# Fitting a nanobody to an HPr family phosphocarrier protein

This site asks a binder to cover exposed hydrophobic side chains on helices while accommodating the polar groups and lysines around them. The target is an HPr family phosphocarrier protein from Candidatus Borkfalkia.

Target sequence: MDKATFVYQKDTYNAYDAQRIVFEASKYKSEIIFEDGSKRGNAKSIIGLLSMKFLKGDEYTVRAEGPDSRAASRAIADFVSKL

Starting nanobody: QVQLQESGGGLVQPGSSLRLSCAASGFTFSDYPMHWVRQAPGKGPEWVSIISGKGDMKNYATSVKGRFSISRDNPSKTLYLQMNSLRPEDSAVYYCARLKEDVPVTSDDIWDYLYRGQGTQVTVSS

Co-folded model of the target and the binder:
């Protein structure tokens, strides 16, 4: 299991951003979960991502488990930080 | 404007297959990813599958992986869901859905972010 962190930098998290994340996460075989303390969202689920409600300036964790977990956690953290 | 119409549902026995269709109009179909979302009575909505605008990227909820297949035919503006090895827990109203653009994520109600049709009922019962 691998982890990476990022700070959300975009002013507004919108539904289109969530959809972009789903497709990027879907490139990886690993399970990918966003964490915000008690809140968790599956990165491959549009419902899970809409529940995360990312805020500018807040730090989040990407957890990945599977055959490509190191690449997945780093890539998704980087992708979301650069939206 | 955006119009989506699901069809192909029905009452079937466990182990059966069904193919759902969704006719789309009012937008450039091939430009937009499409979703299937289902909702059983008394439960919240459950995301089932997503397909990219070109159809080259697909993903599925864990509960349906290996049994369901999403596809699209862009010339006919039609979305499909092939459902194999149906189980009683698959019983739900199935919705064809497209995400609304530029809606800030503030609501806990997923339907605030999605265009959908009237749905098509799938009932899997012995």
């Amino acid at each position: 299991m691998d982890k990476a962190t990022f700070v959300y930098q975009k002013d507004t998290y919108n539904a289109y951003d969530a959809q972009r994340i789903v497709f990027e996460a879907s490139k990886y075989k690993s399970e990918i979960i966003f964490e915000d303390g008690s809140k968790r969202g599956n990165a491959k689920s549009i419902i899970g991502l809409l529940s995360m409600k990312f805020l500018k300036g807040d730090e989040y964790t990407v957890r990945a488990e599977g055959p490509d977990s190191r690449a997945a956690s780093r890539a998704i953290a980087d992708f979301v930080s650069k939206l | 404007q955006v119009q989506l119409q699901e069809s192909g549902g029905g009452l079937v026995q466990p182990g059966s297959s069904l193919r759902l269709s969704c006719a789309a109009s009012g937008f450039t179909f091939s430009d937009y990813p499409m979703h299937w979302v289902r909702q059983a009575p008394g439960k919240g909505p459950e995301w089932v599958s997503i397909i990219s605008g070109k159809g080259d990227m697909k993903n599925y909820a864990t509960s349906v992986k290996g049994r369901f297949s999403i596809s699209r035919d862009n010339p006919s503006k039609t979305l499909y869901l092939q459902m194999n090895s149906l189980r009683p827990e698959d019983s739900a109203v199935y919705y064809c859905a497209r995400l609304k653009e530029d809606v800030p994520v503030t609501s806990d109600d997923i339907w605030d972010y999605l265009y959908r049709g009237q749905g098509t009922q799938v009932t899997v019962s012995s």

All structures and changes in binding here come from computation, not experiment. Numbering is sequential along each chain and follows no antibody scheme. Each variant is compared with its parent, the best nanobody so far.

## M57H, V105H and Y113L

These mutations are predicted to give a poorer binder than the parent. In CDR3, Val105 pairs its backbone with target Tyr13, whereas His105 hydrogen-bonds to the backbone of target Leu50. The neighbouring backbone bond between binder Val103 and target Ala15 also disappears, suggesting a displaced loop. His57 and Leu113 lose target Lys27 and Ala15 respectively, so the blame may be shared.

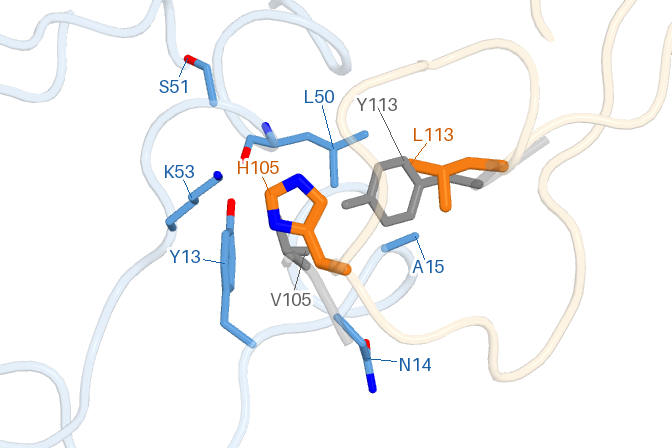
V105H and Y113L near target Tyr13, Ala15 and Leu50, with old side chains gray, new ones orange and target residues blue. Here and below, any dashes link polar atoms that lie close in one sampled model; the text follows the consensus of the predictions, so the two can differ.

## S52V, V105L and Y113K

Following these mutations, predicted binding is sharply reduced. In the parent, Ser52 touches target Phe23, while Val105 and Tyr113 cover target Leu50. The variant cannot be placed reliably, so a penalty for putting lysine against that hydrophobic patch is only a possibility.

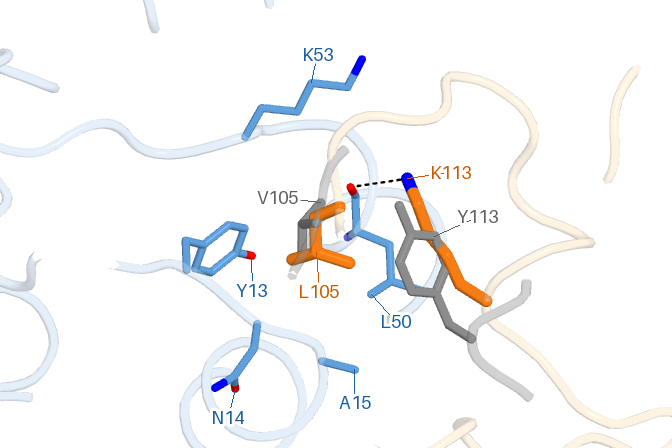
V105L and Y113K with target Tyr13, Ala15 and Leu50.

## M57R, T106I and Y113K

After these mutations, the nanobody is predicted to bind more loosely. Arg57 keeps target Phe23 but loses Lys27, Ile106 gives up a backbone hydrogen bond to target Lys53, and Lys113 keeps target Leu50 but loses Ala15. Any of these losses could contribute.

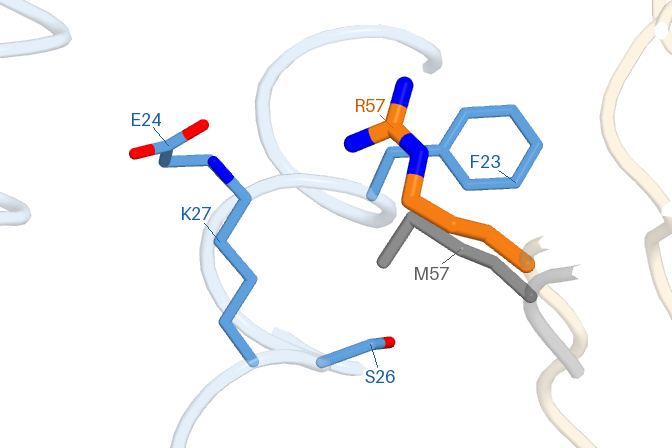
M57R beside target Phe23, Ser26 and Lys27.

## M57W, N59Y and P104Q

Bearing these mutations, the nanobody is predicted to bind far less strongly. The parent's Met57 lies against target Phe23 and Lys27, its Asn59 hydrogen-bonds to target Ser26, and its Pro104 touches target Thr12. Two new aromatics may crowd CDR2, but there is no dependable model of the complex to confirm this.

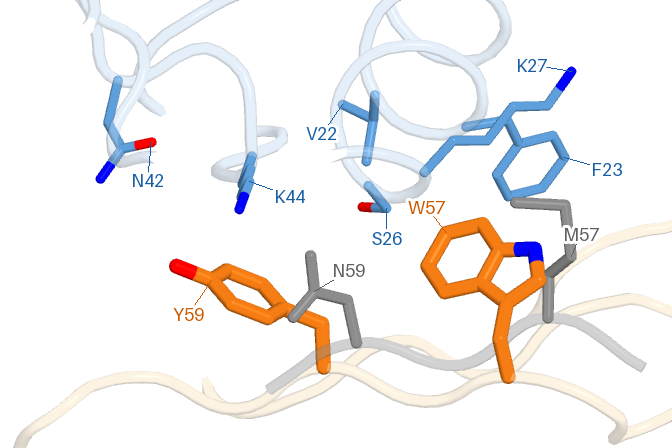
M57W and N59Y near target Phe23, Ser26 and Lys44.

## H35I, D102T and V105F

In this variant, predicted recognition of the target is poorer than in the parent. Ile35 retains target Ile46 but cannot replace histidine's hydrogen bond to target Gln19. Phe105 still touches target Tyr13, yet CDR3 loses its backbone bonds to target Tyr13 and Ala15. Binder position 102 has little contact either way, making the lost bonds the likelier cause.

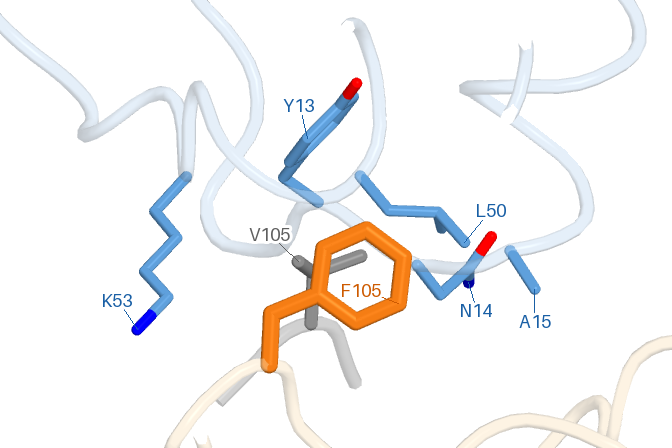
V105F among target Tyr13, Asn14, Ala15 and Leu50.

## P33K

Once P33K is introduced, the nanobody is expected to become a weaker binder. Like proline, this CDR1 lysine rests on target Gln19 and Phe23. Contacts elsewhere are both gained and lost, leaving no clear explanation, though proline's rigidity may help shape the loop.

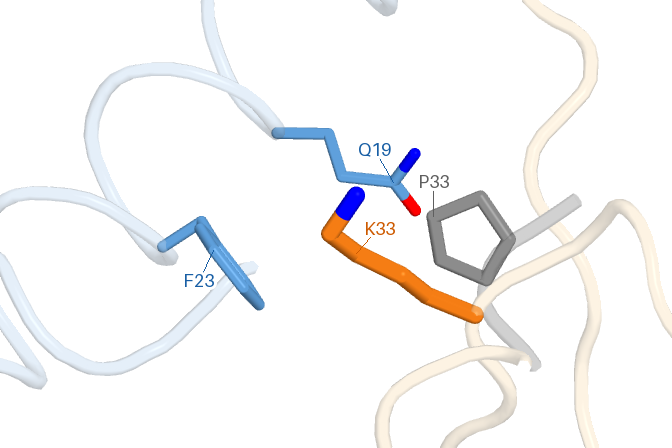
P33K beside target Gln19 and Phe23.

## H35Y

H35Y is predicted to give a better binder than the parent. Tyrosine preserves this CDR1 position's hydrogen bond to target Gln19 and contact with target Ile46, and adds packing against the glutamine. Binder Val37 also reaches target Ile47. The larger ring plausibly fills space while still supplying a polar partner. H35Y is carried forward.

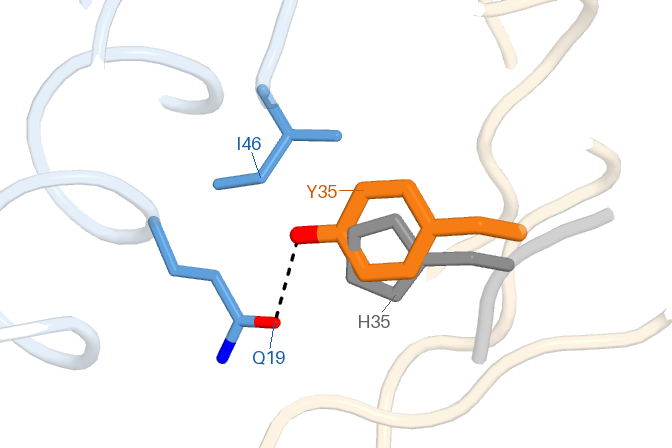
H35Y with target Gln19 and Ile46.

## P33N

Following P33N, modelled binding is reduced. Asn33 keeps proline's contacts and adds a hydrogen bond to target Gln19, but binder Tyr35 stops packing against that glutamine. The extra bond apparently does not repay the lost packing or rigidity.

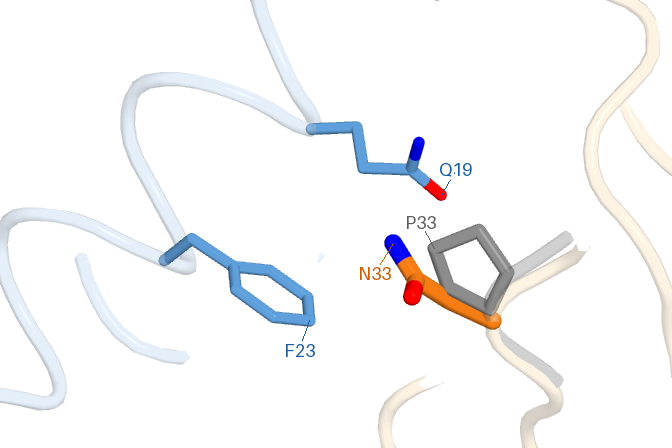
P33N beside target Gln19 and Phe23.

## Y35L, S107N and Y113V

After these mutations, the nanobody is expected to bind much more loosely. Leu35 retains target Ile46 but loses both its bond to and its packing against target Gln19. Val113 only grazes target Leu50, where tyrosine covers both it and Ala15. Binder position 107 stays marginal, so removing the two rings probably matters most.

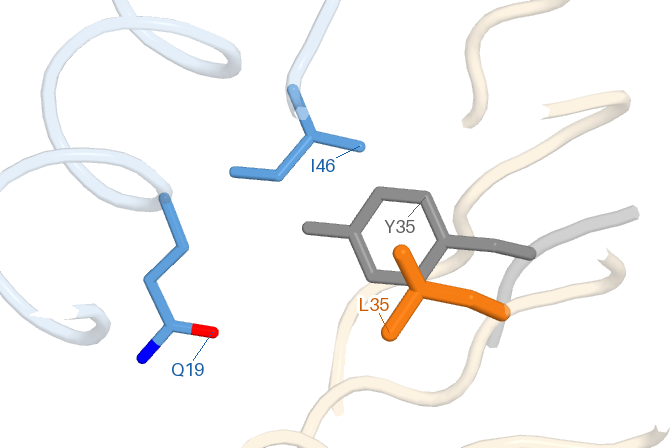
Y35L with target Gln19 and Ile46.

## P33S, L99W and T106E

Bearing these mutations, the nanobody is expected to bind far less strongly. The parent's Leu99, in CDR3, sits among target Ala15, Gln19 and Ile46, where tryptophan may not fit. No trustworthy arrangement emerges, and this effect cannot be separated from losing proline or adding glutamate near target Lys53.

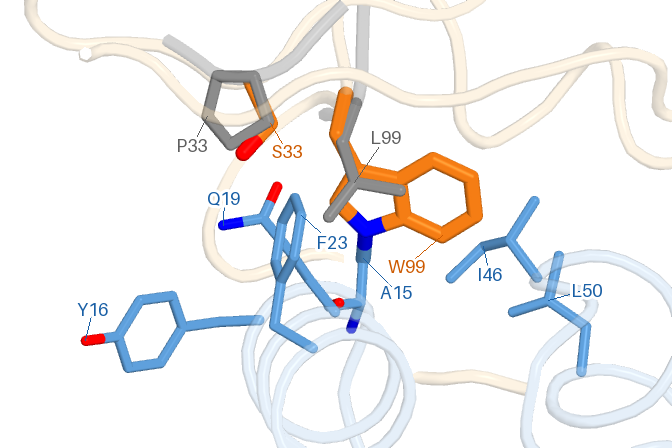
L99W and P33S near target Ala15, Gln19, Phe23 and Ile46.

## N59D

In the N59D variant, computed recognition improves over the parent. Asparagine's hydrogen bond to target Ser26 disappears, and Asp59 only brushes target Ser26 and Lys44. Direct contacts do not explain the gain, but longer-range attraction between the carboxylate and lysine might. N59D joins H35Y in the parent.

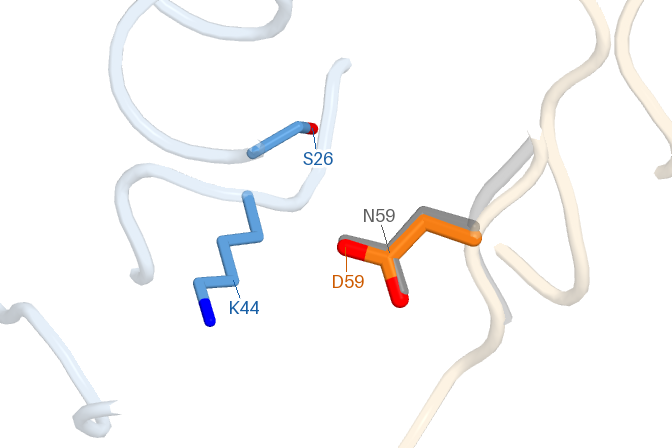
N59D near target Ser26 and Lys44.

## Y35H

Once Y35H is introduced, the nanobody is predicted to become a much weaker binder. Histidine still hydrogen-bonds to target Gln19 but no longer packs against it. This reversion supports the idea that tyrosine's bulk matters beyond its hydrogen bond.

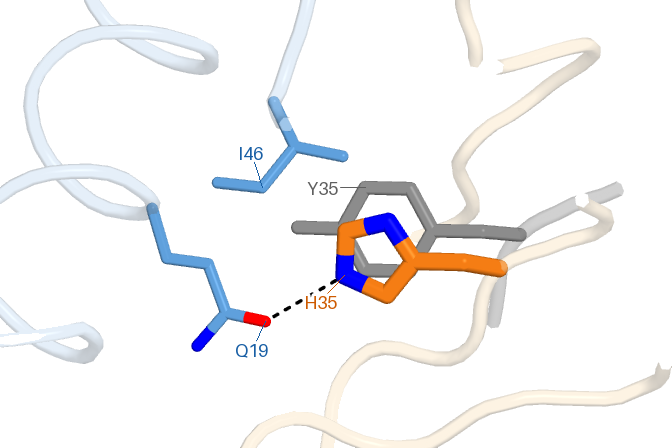
Y35H with target Gln19 and Ile46.

## S52P, D59Y and D108R

These mutations are expected to give a far poorer binder than the parent. Arg108 forfeits aspartate's salt bridge to target Lys53 and sits near the like charge of target Lys39. Pro52 largely withdraws from target Phe23, while Tyr59 settles against target Phe23 and Ser26. Removing two acids beside a lysine-rich surface is plausibly costly, although no mutation is isolated.

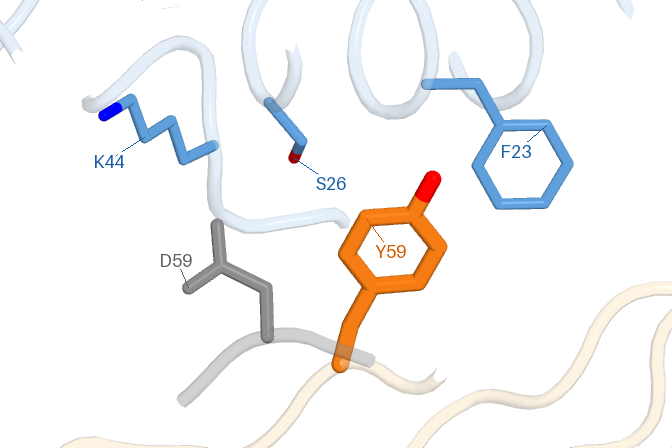
D59Y near target Phe23, Ser26 and Lys44.

## L99V

Following L99V, predicted binding is essentially unaltered. Valine reaches target Ala15, Gln19 and Ile46 just as leucine does, so the shorter side chain seems sufficient. The parent keeps leucine.

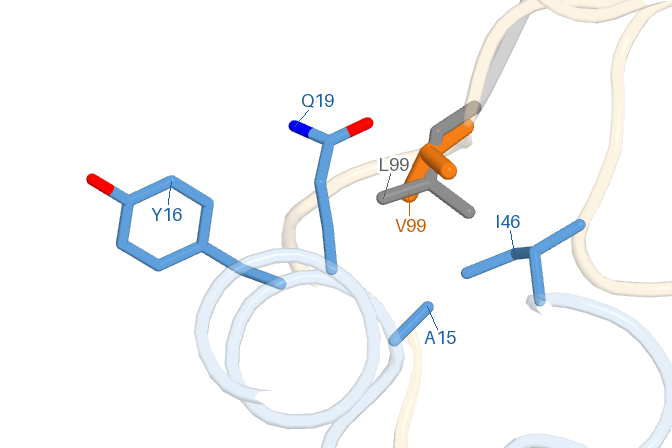
L99V among target Ala15, Tyr16, Gln19 and Ile46.

## L99F

After L99F, the nanobody is expected to bind far more loosely. Phenylalanine keeps leucine's partners, but in the binder's framework Val37 loses target Ile47, and Trp47 loses target Lys44 and Ser45. The ring may wedge the surfaces apart.

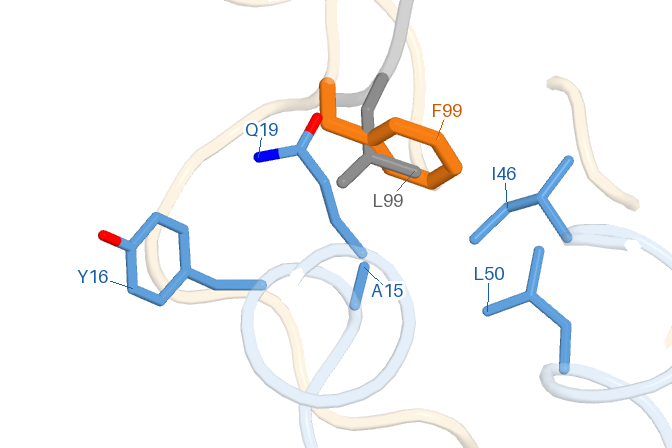
L99F among target Ala15, Gln19, Ile46 and Leu50.

## T106W

Bearing T106W, the nanobody is predicted to bind much less strongly. Threonine hardly contacts target Lys53 in this parent, whereas Trp106 makes a backbone hydrogen bond to it. The indole finds no packing partner, and binder Pro104 loses target Thr12. These modest changes do not explain so large a drop.

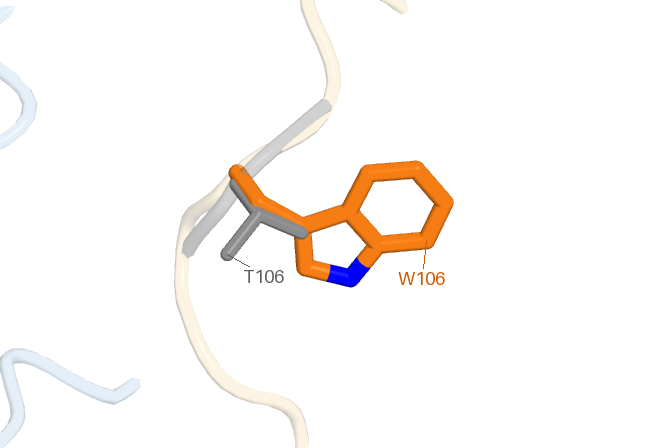
T106W, with no target residue close enough to draw.

## I50L, M57R and L99V

In this variant, predicted recognition improves over the parent. Binder Leu50 retains target Phe23, Val99 keeps leucine's partners, and Arg57 adds target Lys27 to methionine's contacts with target Phe23 and Ser26. Binder Tyr35 now reaches target Phe23, and binder Asp59 forms a salt bridge with target Lys44, although binder Lys65 also approaches that positive charge. L99V is predicted to be neutral alone, so the gain presumably involves the CDR2 mutations or the combination. All three are kept.

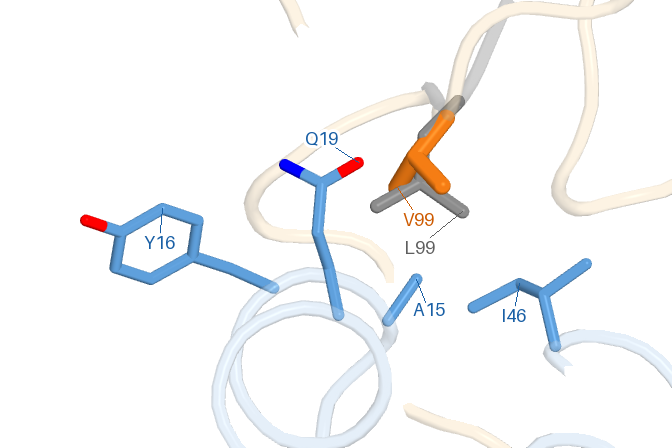
L99V beside target Ala15, Tyr16, Gln19 and Ile46.

## H35Y, I50L, M57R, N59D and L99V together

The best design carries these five mutations and is predicted to bind far better than the starting nanobody.

Final sequence: QVQLQESGGGLVQPGSSLRLSCAASGFTFSDYPMYWVRQAPGKGPEWVSLISGKGDRKDYATSVKGRFSISRDNPSKTLYLQMNSLRPEDSAVYYCARVKEDVPVTSDDIWDYLYRGQGTQVTVSS

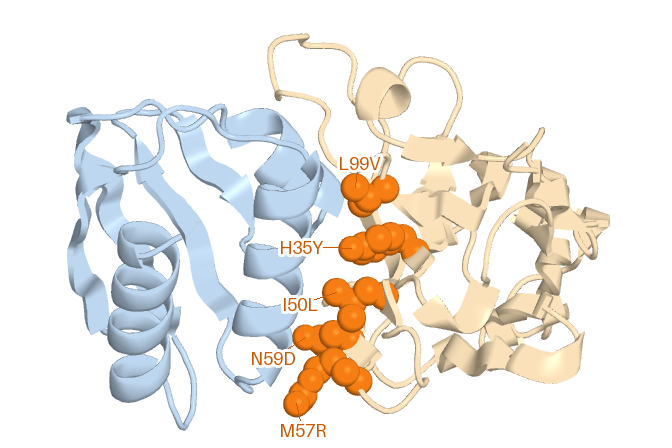
The final complex, with the target pale blue, the binder pale orange and side chains that differ from the start as orange spheres.

## What the target asks of a binder

At the centre, the predictions favor tyrosine at binder position 35, where it both bonds to and packs against target Gln19. They also favor proline at 33 and a modest aliphatic residue, leucine or valine, at 99. In CDR2, the preferred combination covers target Phe23 with binder Leu50, Ser52 and Arg57, and places aspartate at 59 facing target Lys44.

The best models also preserve framework Trp47 against target Lys44, Ser45 and Ile47, and CDR3's backbone bonds to target Tyr13 and Ala15. They keep binder Val105 and Tyr113 over target Leu50, and binder Asp108 paired with target Lys53, though these three positions are only tested in combinations.

The predictions argue against aromatic bulk at binder position 99, tryptophan at 106 and, less directly, positive charge at 108 or 113. An added hydrogen bond alone is no assurance of better predicted binding when packing is lost elsewhere.